# Reshaping an antibody against a SPOR domain-containing protein

We start with an antibody Fv whose heavy and light chain loops both rest against the target, a SPOR domain-containing protein from Geobacteraceae. Nothing here is measured: every structure and every effect on binding is a computed prediction.

Target sequence: MTACGDGDGSANLPGTQRQYEWVALEQLLLPTPLPENGKYAILVGEFAVVEGANNLHLQVTALGLLSSIIPVVDKDGQHSFFVSAGSFESLDEAREHRLPISRDLRINDPLSIILLPPEN

Starting design: VH: QVHLVQSGAEVKKPGASVKVSCKASGYTFTDYVMHWVRQAPGQRLEWMGWIRLDDGDTRYSQKFQDRVTITRDTSASTAYMELSSLRSEDTAVYYCALQNQGLFGSPIAIWGQGTMVTVSS VL: DIVMTQSPDSLAVSLGERATINCKSSQNLQGSRGPRQQLAWYQQKPGQPPKLLFYWASTRASGVPDRFSGSGSGTDFTLTISSLQAEDVAVYYCHQHSSLPQTFGGGTKVEIK

Co-folded model of the target and the binder:
Amino acid sequence: MTACGDGDGSANLPGTQRQYEWVALEQLLLPTPLPENGKYAILVGEFAVVEGANNLHLQVTALGLLSSIIPVVDKDGQHSFFVSAGSFESLDEAREHRLPISRDLRINDPLSIILLPPEN
Amino acid sequence: QVHLVQSGAEVKKPGASVKVSCKASGYTFTDYVMHWVRQAPGQRLEWMGWIRLDDGDTRYSQKFQDRVTITRDTSASTAYMELSSLRSEDTAVYYCALQNQGLFGSPIAIWGQGTMVTVSS
Amino acid sequence: DIVMTQSPDSLAVSLGERATINCKSSQNLQGSRGPRQQLAWYQQKPGQPPKLLFYWASTRASGVPDRFSGSGSGTDFTLTISSLQAEDVAVYYCHQHSSLPQTFGGGTKVEIK
């Protein structure tokens, strides 16, 4: 559904990027050691604009899975929108769902597991 | 610093099988996808398949689907590629290679030294 | 299968001069899950494994000198060496991972003129 800002009028940024609470790419990587009580998801897509992400997001939800559109900024300042599938309580649970998800979405490339940003 | 060390050169007769090993050191094994790619003398690189090292899931090139098996032993940080029913055209250098640590669409970046397999009568 | 066609097959360039290597794919290389071009460039010297130079068409791999640049999108891609050095003598391959099977170009051998 959404990473979005509170709409509180924080700093003006050009274009659509002002609407989002951007997550640093590094926060989605699996740390060593894994956090206690982390939530995990399958990364199924990356898009330059949110409209592209919406289509895949809807496909994931049509399969009966939780899905998020995560606005991401990398170390070089590049912005993108990641689409996640599922919200799993452990890395092992995420691994168990990876093959069914890739099959249902018809994805042949390896799928990465990400650490979901904290809610709220 | 991840390093991949492959098993030594093999000479085989047509109809035999070969199993090439690829041992990883210096990093946690489970966060990588390992690819197998071969190169016949003077020819282009040819992708054979991949294995996801954390769960063992595989994908194979349709050309090799009937003859190739890719496996791993996580406790030994080692993967294996076995090619059966060898023919002379299977003479090549066989590489294992790791897909770079990245979230999406990451390239193959770390390559083993290669293993020469010669198939001759 | 996506056919990758490189040109030229070989290229002789004087030291310090520009080398340009082209790669054409039979299909668009944008991935099915996003906008990134699923195209990489590799350098291979005799008796050595390939070395990654660029991925996503134009993203430089770590340790690759600034004289190398990658560009292009869709079906047409270019690797450029702006000022050829002696250590750049090698065969260069483009590689697609947009669809299975993954495929490589036929290679471009770069030599000193």
């Amino acid at each position: 559904m959404t990473a979005c800002g509170d709409g509180d009028g924080s700093a003006n940024l050009p274009g659509t990027q002002r609407q989002y609470e951007w997550v640093a790419l590094e926060q989605l990587l699996l740390p060593t050691p894994l956090p206690e009580n982390g939530k995990y998801a399958i990364l199924v897509g990356e898009f330059a604009v949110v409209e592209g992400a919406n289509n895949l997001h809807l496909q994931v939800t049509a399969l009966g899975l939780l899905s998020s559109i995560i606005p991401v900024v990398d170390k070089d300042g590049q912005h993108s929108f990641f689409v996640s599938a599922g919200s799993f309580e452990s890395l092992d649970e995420a691994r168990e769902h990876r093959l069914p998800i890739s099959r249902d979405l018809r994805i042949n490339d390896p799928l990465s597991i990400i650490l979901l940003p904290p809610e709220n | 610093q991840v390093h991949l060390v492959q098993s030594g050169a093999e000479v085989k007769k047509p109809g035999a099988s070969v199993k090439v090993s690829c041992k990883a050191s210096g990093y946690t094994f489970t966060d990588y996808v390992m690819h197998w790619v071969r190169q016949a003398p003077g020819q282009r690189l040819e992708w054979m398949g991949w294995i996801r090292l954390d769960d063992g899931d595989t994908r194979y090139s349709q050309k090799f689907q009937d003859r190739v098996t890719i496996t791993r032993d996580t406790s030994a940080s080692t993967a294996y590629m076995e090619l059966s029913s060898l023919r002379s055209e299977d003479t090549a250098v066989y590489y294992c290679a790791l897909q770079n640590q990245g979230l999406f669409g990451s390239p193959i970046a770390i390559w083993g030294q290669g293993t020469m397999v010669t198939v001759s009568s | 299968d996506i056919v990758m066609t490189q040109s030229p097959d070989s290229l002789a360039v004087s030291l310090g001069e520009r080398a340009t290597i082209n790669c054409k794919s039979s299909q668009n290389l944008q991935g099915s899950r996003g906008p990134r071009q699923q195209l990489a460039w590799y350098q291979q010297k005799p008796g050595q494994p390939p070395k990654l130079l660029f991925y996503w068409a134009s993203t430089r791999a770590s340790g690759v000198p600034d004289r190398f640049s990658g560009s292009g999108s869709g079906t047409d891609f270019t690797l450029t060496i702006s000022s050829l050095q002696a250590e750049d003598v090698a065969v260069y391959y483009c590689h697609q991972h947009s669809s299975l099977p993954q495929t490589f170009g036929g290679g471009t051998k770069v030599e000193i003129k």

Antibody residues carry H: or L: for their chain, and target residues have no prefix. Numbering runs sequentially along each chain.

In CDR-H2, H:Asp54 and H:Asp55 face a target helix bearing Arg95 and Arg98. H:Val33 and H:Trp50 meet Pro110 in a target loop, while H:Leu103 and H:Phe104 of CDR-H3 cover a largely hydrophobic patch around Leu43. CDR-L1 forms salt bridges with Glu46 and Asp109. Each mutant is built on the current lead, the best design so far, and compared with it.

## 1. H:Arg52Tyr/L:Gly34Ser

Does H:Arg52Tyr/L:Gly34Ser favour or disfavour binding? It is predicted to favour binding, and both swaps are carried forward.

In CDR-H2, H:Arg52 holds a positive charge close to Arg98. Tyrosine keeps that contact without the like charge, reaches Pro110 and hydrogen-bonds to the Leu111 backbone. L:Ser34 in CDR-L1, like glycine, only grazes the target. The tyrosine is the likelier cause, though the swaps come together.

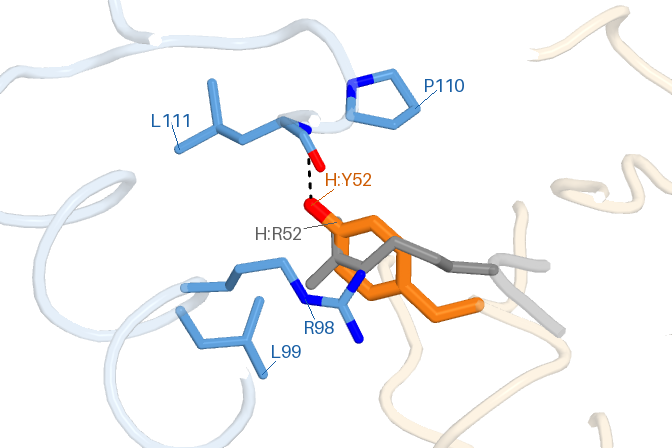
H:Arg52Tyr beside Arg98, Leu99, Pro110 and Leu111, with the old side chain gray, the new one orange and target residues blue. In every panel, a dashed line is a polar contact in that particular model; only those that persist from model to model count as bonds in the text.

## 2. H:Val33Ile/H:Gln99Leu

Might H:Val33Ile/H:Gln99Leu be expected to bind more poorly? Yes, far poorer binding is expected, and we keep the current lead.

Isoleucine in CDR-H1 still meets Pro110, but leucine in CDR-H3 gives up glutamine's faint contact with it. H:Tyr52 also loses Pro110, and H:Gly102 its backbone hydrogen bond to Ser112. The swaps may disturb a close fit around the proline.

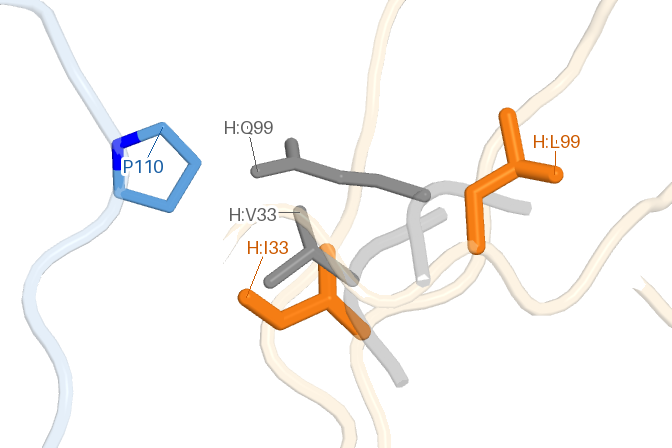
H:Val33Ile/H:Gln99Leu beside Pro110.

## 3. H:Tyr52Ile/H:Asp57Ser

How does H:Tyr52Ile/H:Asp57Ser change binding? It erodes predicted binding, so neither swap stays.

Isoleucine keeps Pro110 but loses Arg98, and it has no hydroxyl to offer the Leu111 backbone. Further along CDR-H2, serine touches Leu99 just as aspartate does. The lost contacts point toward position 52, without ruling out a cost from the serine.

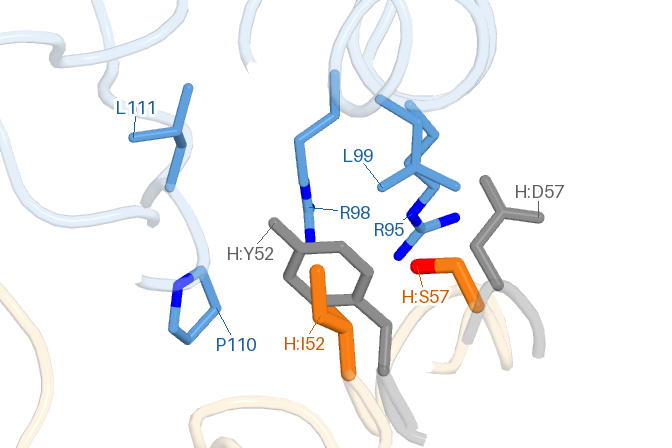
H:Tyr52Ile/H:Asp57Ser with Arg95, Arg98, Leu99, Pro110 and Leu111.

## 4. H:Thr58Tyr/L:Ser34Lys

Is H:Thr58Tyr/L:Ser34Lys good or bad for binding? The prediction disfavours it, and the current lead stands.

Lysine trades serine's glancing contact with Glu46 for a salt bridge to Asp109. However, tyrosine in CDR-H2 loses threonine's light touch on Leu99, and H:Phe104 leaves Leu43. We cannot separate the swaps, but a new salt bridge evidently guarantees no overall gain.

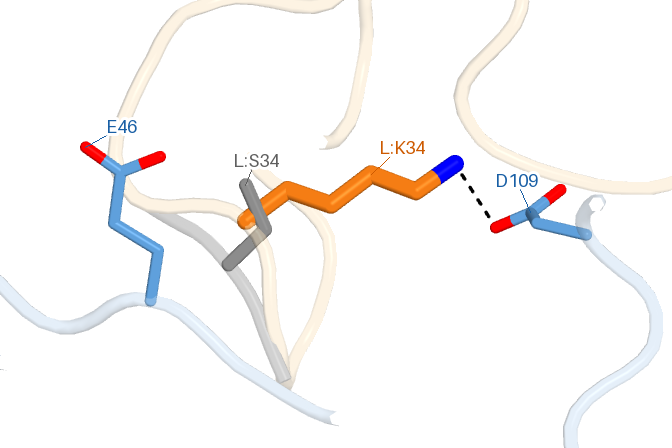
L:Ser34Lys near Glu46 and Asp109.

## 5. H:Phe104His/L:Arg33Glu

Should we expect H:Phe104His/L:Arg33Glu to bind more poorly? No; predicted binding is similar, and the current lead is retained.

Histidine keeps Leu43 and Gly45 but loses Val44 and Glu46. In CDR-L1, glutamate still touches Ile107 and adds Gly45, yet drops the backbone hydrogen bond with Glu46 and brings a like charge near Asp109. Meanwhile L:His97 gains a hydrogen bond to Asp109, so gains and losses may cancel.

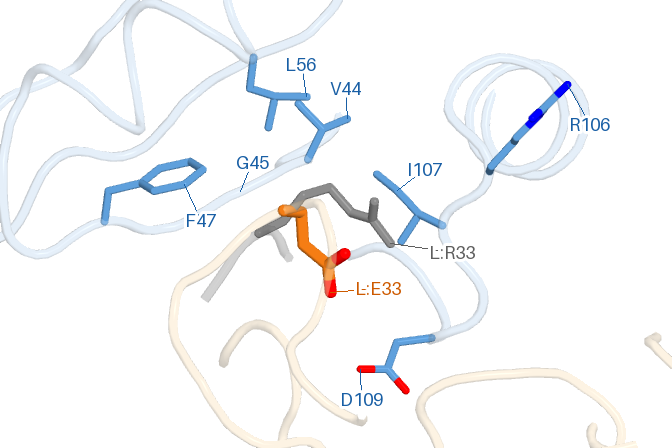
L:Arg33Glu among Gly45, Phe47, Ile107 and Asp109.

## 6. H:Tyr52Glu/L:Arg33Gly

What does H:Tyr52Glu/L:Arg33Gly do to binding? It sharply erodes predicted binding, and both swaps are dropped.

This mutant cannot be placed reliably on the target, so we have no new contacts to read. It removes the ring lying against Arg98 and Pro110 along with the side chain touching Ile107. Losing support on both chains may be too much.

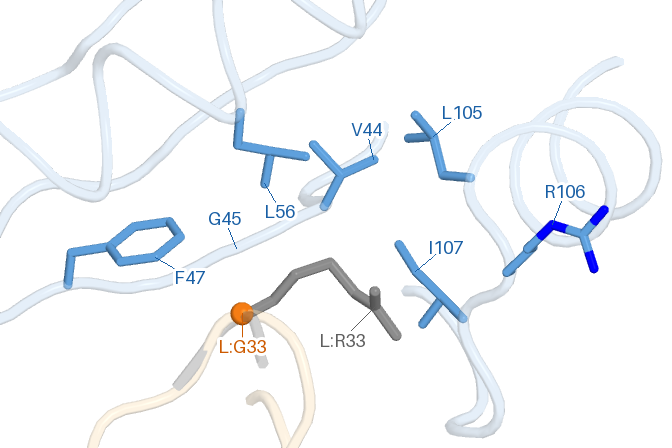
L:Arg33Gly with Gly45, Phe47, Leu56, Leu105 and Ile107.

## 7. H:Val33Leu

Does H:Val33Leu favour or disfavour binding? It is computed to disfavour binding, so valine stays.

Both side chains touch Pro110, and the contacts alone do not explain the loss. Since isoleucine also appears in a poorer mutant, we may infer that this spot has little room for anything larger than valine.

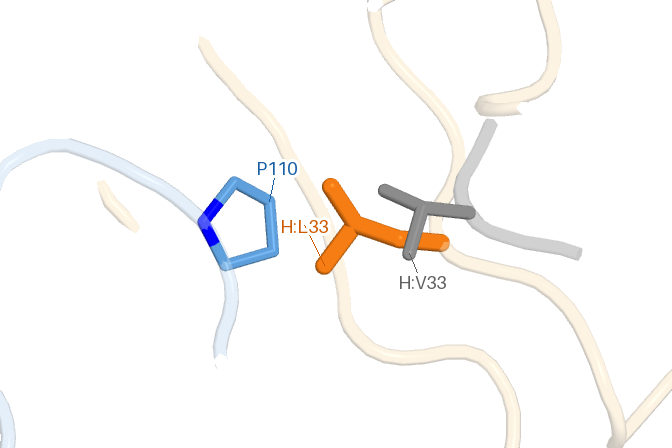
H:Val33Leu against Pro110.

## 8. H:Gln99Glu/L:Arg33Tyr

Might H:Gln99Glu/L:Arg33Tyr be expected to bind more poorly? No; it is predicted to bind far better, and it becomes the current lead.

Tyrosine preserves the backbone hydrogen bond with Glu46 and the Ile107 contact, while extending to Phe47, Leu56 and Leu105. It also hydrogen-bonds to Gln59 and the Leu105 backbone. A ring with a polar tip seems well suited to this hydrophobic pocket with polar edges.

H:Glu99 settles against Pro110, which glutamine only brushes. Elsewhere, H:Arg59 reaches Leu99 and L:His97 bonds to Asp109. The gain belongs to the pair, since neither swap is tested alone.

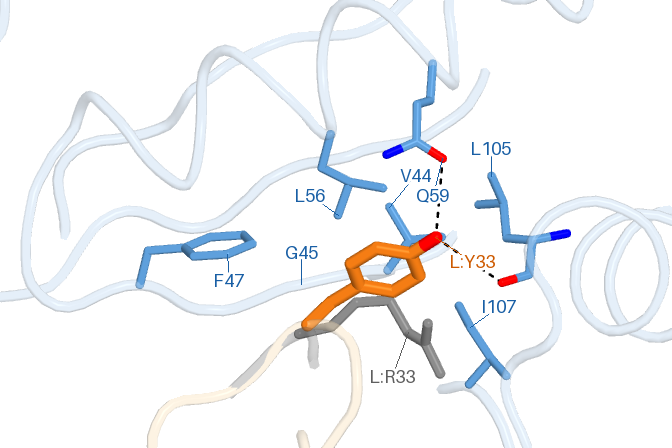
L:Arg33Tyr among Phe47, Leu56, Gln59, Leu105 and Ile107.

## 9. H:Tyr52Leu

How does H:Tyr52Leu change binding? It greatly erodes predicted binding, and tyrosine is kept.

Like isoleucine, leucine retains Pro110 but loses Arg98 and the hydrogen bond to Leu111. Even L:Tyr33 loses its bond to the Leu105 backbone. This single swap isolates position 52 and suggests that hydrophobicity is not enough: the ring's reach and its hydroxyl probably both help.

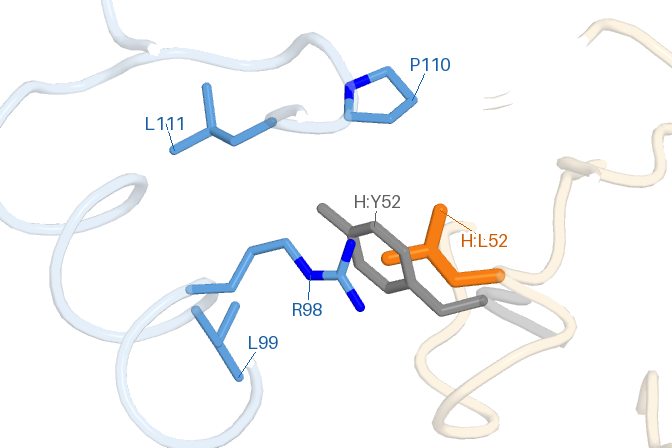
H:Tyr52Leu beside Arg98, Leu99, Pro110 and Leu111.

## 10. H:Leu103Trp/L:Pro35Thr

Does H:Leu103Trp/L:Pro35Thr help or hinder binding? It is predicted to hinder it, leaving the current lead unchanged.

Tryptophan keeps the backbone hydrogen bond to Ser112 but exchanges Leu29, Leu43 and Ile114 for Leu25 and Phe82. In CDR-L1, threonine touches Ala48 where proline meets Glu46, and L:His97 loses its bond to Asp109. Either a bulkier CDR-H3 or a looser CDR-L1 could be responsible.

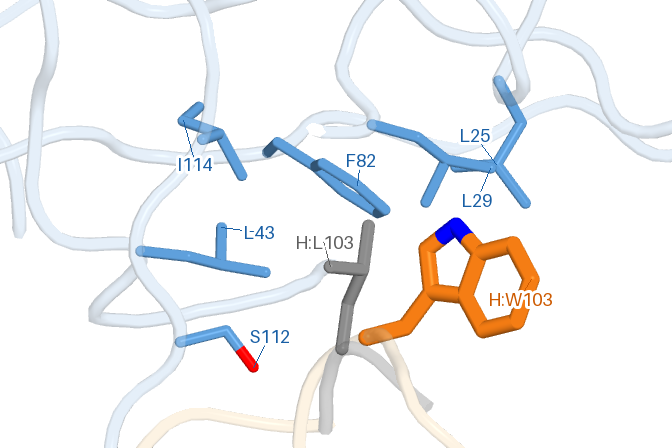
H:Leu103Trp with Leu25, Leu29, Leu43, Phe82, Ser112 and Ile114.

## 11. H:Trp50Tyr

Would we expect H:Trp50Tyr to bind more poorly? Yes, poorer binding is expected, so tryptophan remains.

In CDR-H2, tryptophan spans Asp109 and Pro110. Tyrosine keeps the proline and hydrogen-bonds to the Asn108 backbone, but Asp109 is lost, as is the backbone bond from L:Ser98 to Asn108. The broader ring probably covers this loop better.

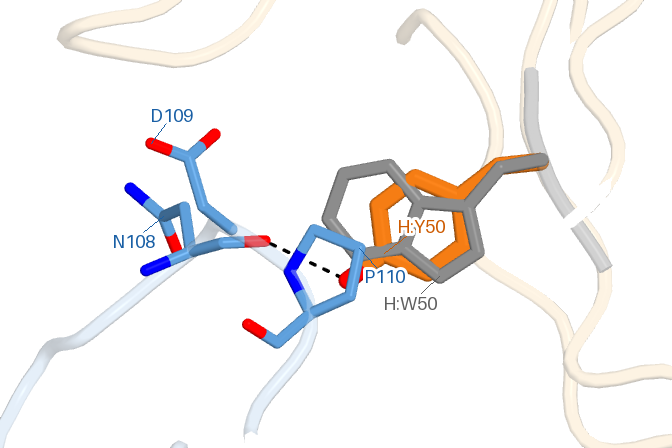
H:Trp50Tyr beside Asn108, Asp109 and Pro110.

## 12. H:Asp54Ser

What happens to binding with H:Asp54Ser? Predicted binding erodes steeply, and we keep the aspartate.

Aspartate forms salt bridges with Arg95 and Arg98. Serine still touches Arg95 and hydrogen-bonds to Arg98, but carries no charge. With no other swap involved, we can infer that this positive helix needs a negative partner.

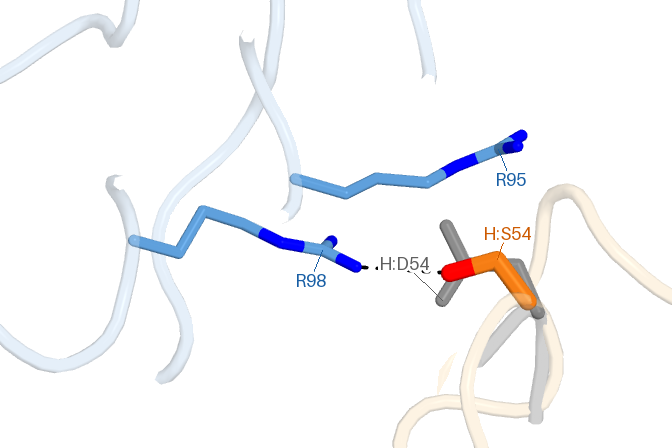
H:Asp54Ser facing Arg95 and Arg98.

## 13. L:Ser34Asp/L:Leu100Val

Does L:Ser34Asp/L:Leu100Val favour or disfavour binding? The prediction strongly disfavours it, and neither swap is kept.

Aspartate puts a negative charge near Glu46, where serine is neutral. In CDR-L3, the shorter valine still meets Asn108. Hydrogen bonds from L:Tyr33 to Leu105 and from L:His97 to Asp109 disappear. Repulsion may unsettle the light chain, although valine could share the blame.

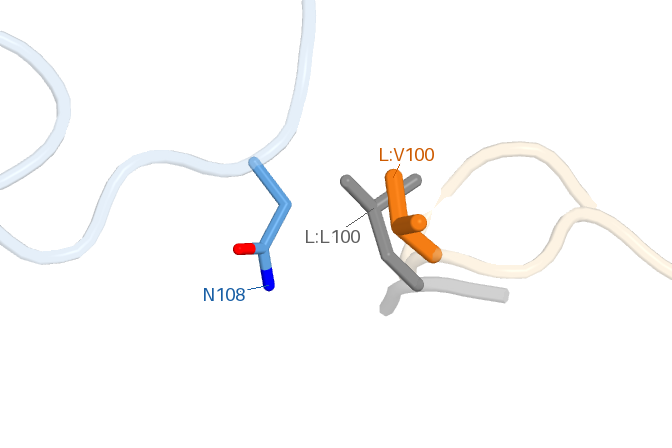
L:Leu100Val beside Asn108.

## 14. H:Gly105Leu

Might H:Gly105Leu be expected to bind more poorly? No; better binding is predicted, and this mutant becomes the current lead.

Glycine in CDR-H3 scarcely reaches Asp109, whereas leucine lies against it, and L:Gln38 gains a hydrogen bond to the same residue. H:Leu103 gives up Leu43 and Ile114, and H:Phe104 gives up Glu46. Filling the space beside Asp109 apparently outweighs those losses.

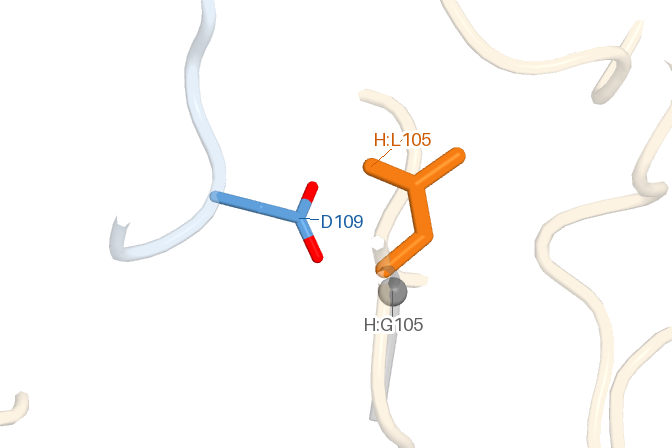
H:Gly105Leu against Asp109.

## 15. H:Leu105Gly/L:Ser34Asp

How does H:Leu105Gly/L:Ser34Asp change binding? It erodes predicted binding, so the current lead holds.

Returning to glycine restores the earlier CDR-H3 contacts with Leu43, Ile114 and Glu46, but leaves Asp109 scarcely touched and without its bond to L:Gln38. This mirrors the previous mutant. L:Asp34 only grazes Glu46 here, so its share of the loss is unclear.

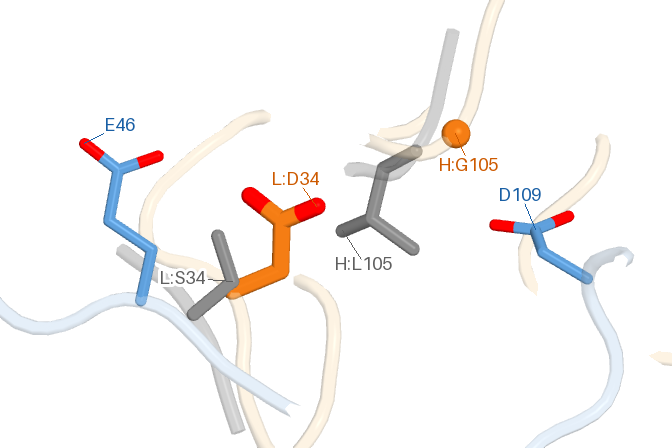
H:Leu105Gly/L:Ser34Asp near Glu46 and Asp109.

## What does this target want?

The best design overall carries H:Arg52Tyr/H:Gln99Glu/H:Gly105Leu/L:Arg33Tyr/L:Gly34Ser. It is predicted to bind far better than the starting design, with a confidently modelled interface.

Final design: VH: QVHLVQSGAEVKKPGASVKVSCKASGYTFTDYVMHWVRQAPGQRLEWMGWIYLDDGDTRYSQKFQDRVTITRDTSASTAYMELSSLRSEDTAVYYCALENQGLFLSPIAIWGQGTMVTVSS VL: DIVMTQSPDSLAVSLGERATINCKSSQNLQGSYSPRQQLAWYQQKPGQPPKLLFYWASTRASGVPDRFSGSGSGTDFTLTISSLQAEDVAVYYCHQHSSLPQTFGGGTKVEIK

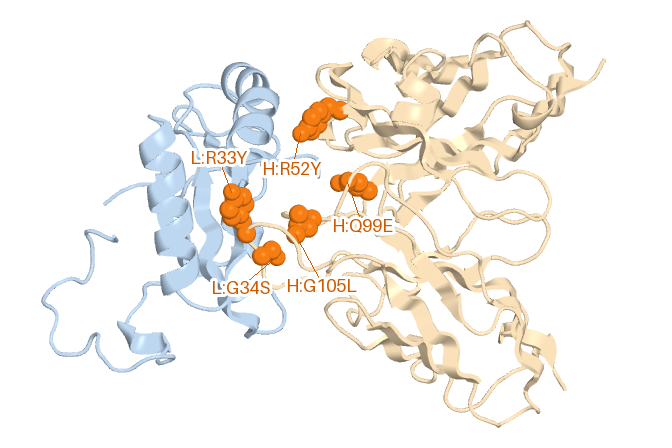
The whole final complex, with the target pale blue, the binder pale orange and side chains that differ from the start as orange spheres.

The predictions favour negative charge opposite Arg95 and Arg98, above all from H:Asp54, with H:Asp55 alongside. Around Pro110 they favour a compact H:Val33, a broad H:Trp50 and H:Tyr52, which links the arginine helix to the Leu111 backbone. Beside Asp109 they favour the bulk of H:Leu105, with hydrogen bonds from L:Gln38 and L:His97.

L:Tyr33 fills the pocket between Phe47, Leu56, Leu105 and Ile107, though its predicted benefit is shared with H:Glu99. H:Leu103 and H:Phe104 cover the hydrophobic patch, with some apparent tolerance for histidine at H:104.

The predictions argue against aliphatic side chains at H:52, a neutral serine at H:54, extra bulk at H:33 and a smaller ring at H:50. Less certainly, since those swaps come paired with others, they also discourage tryptophan at H:103 and a charged side chain at L:34.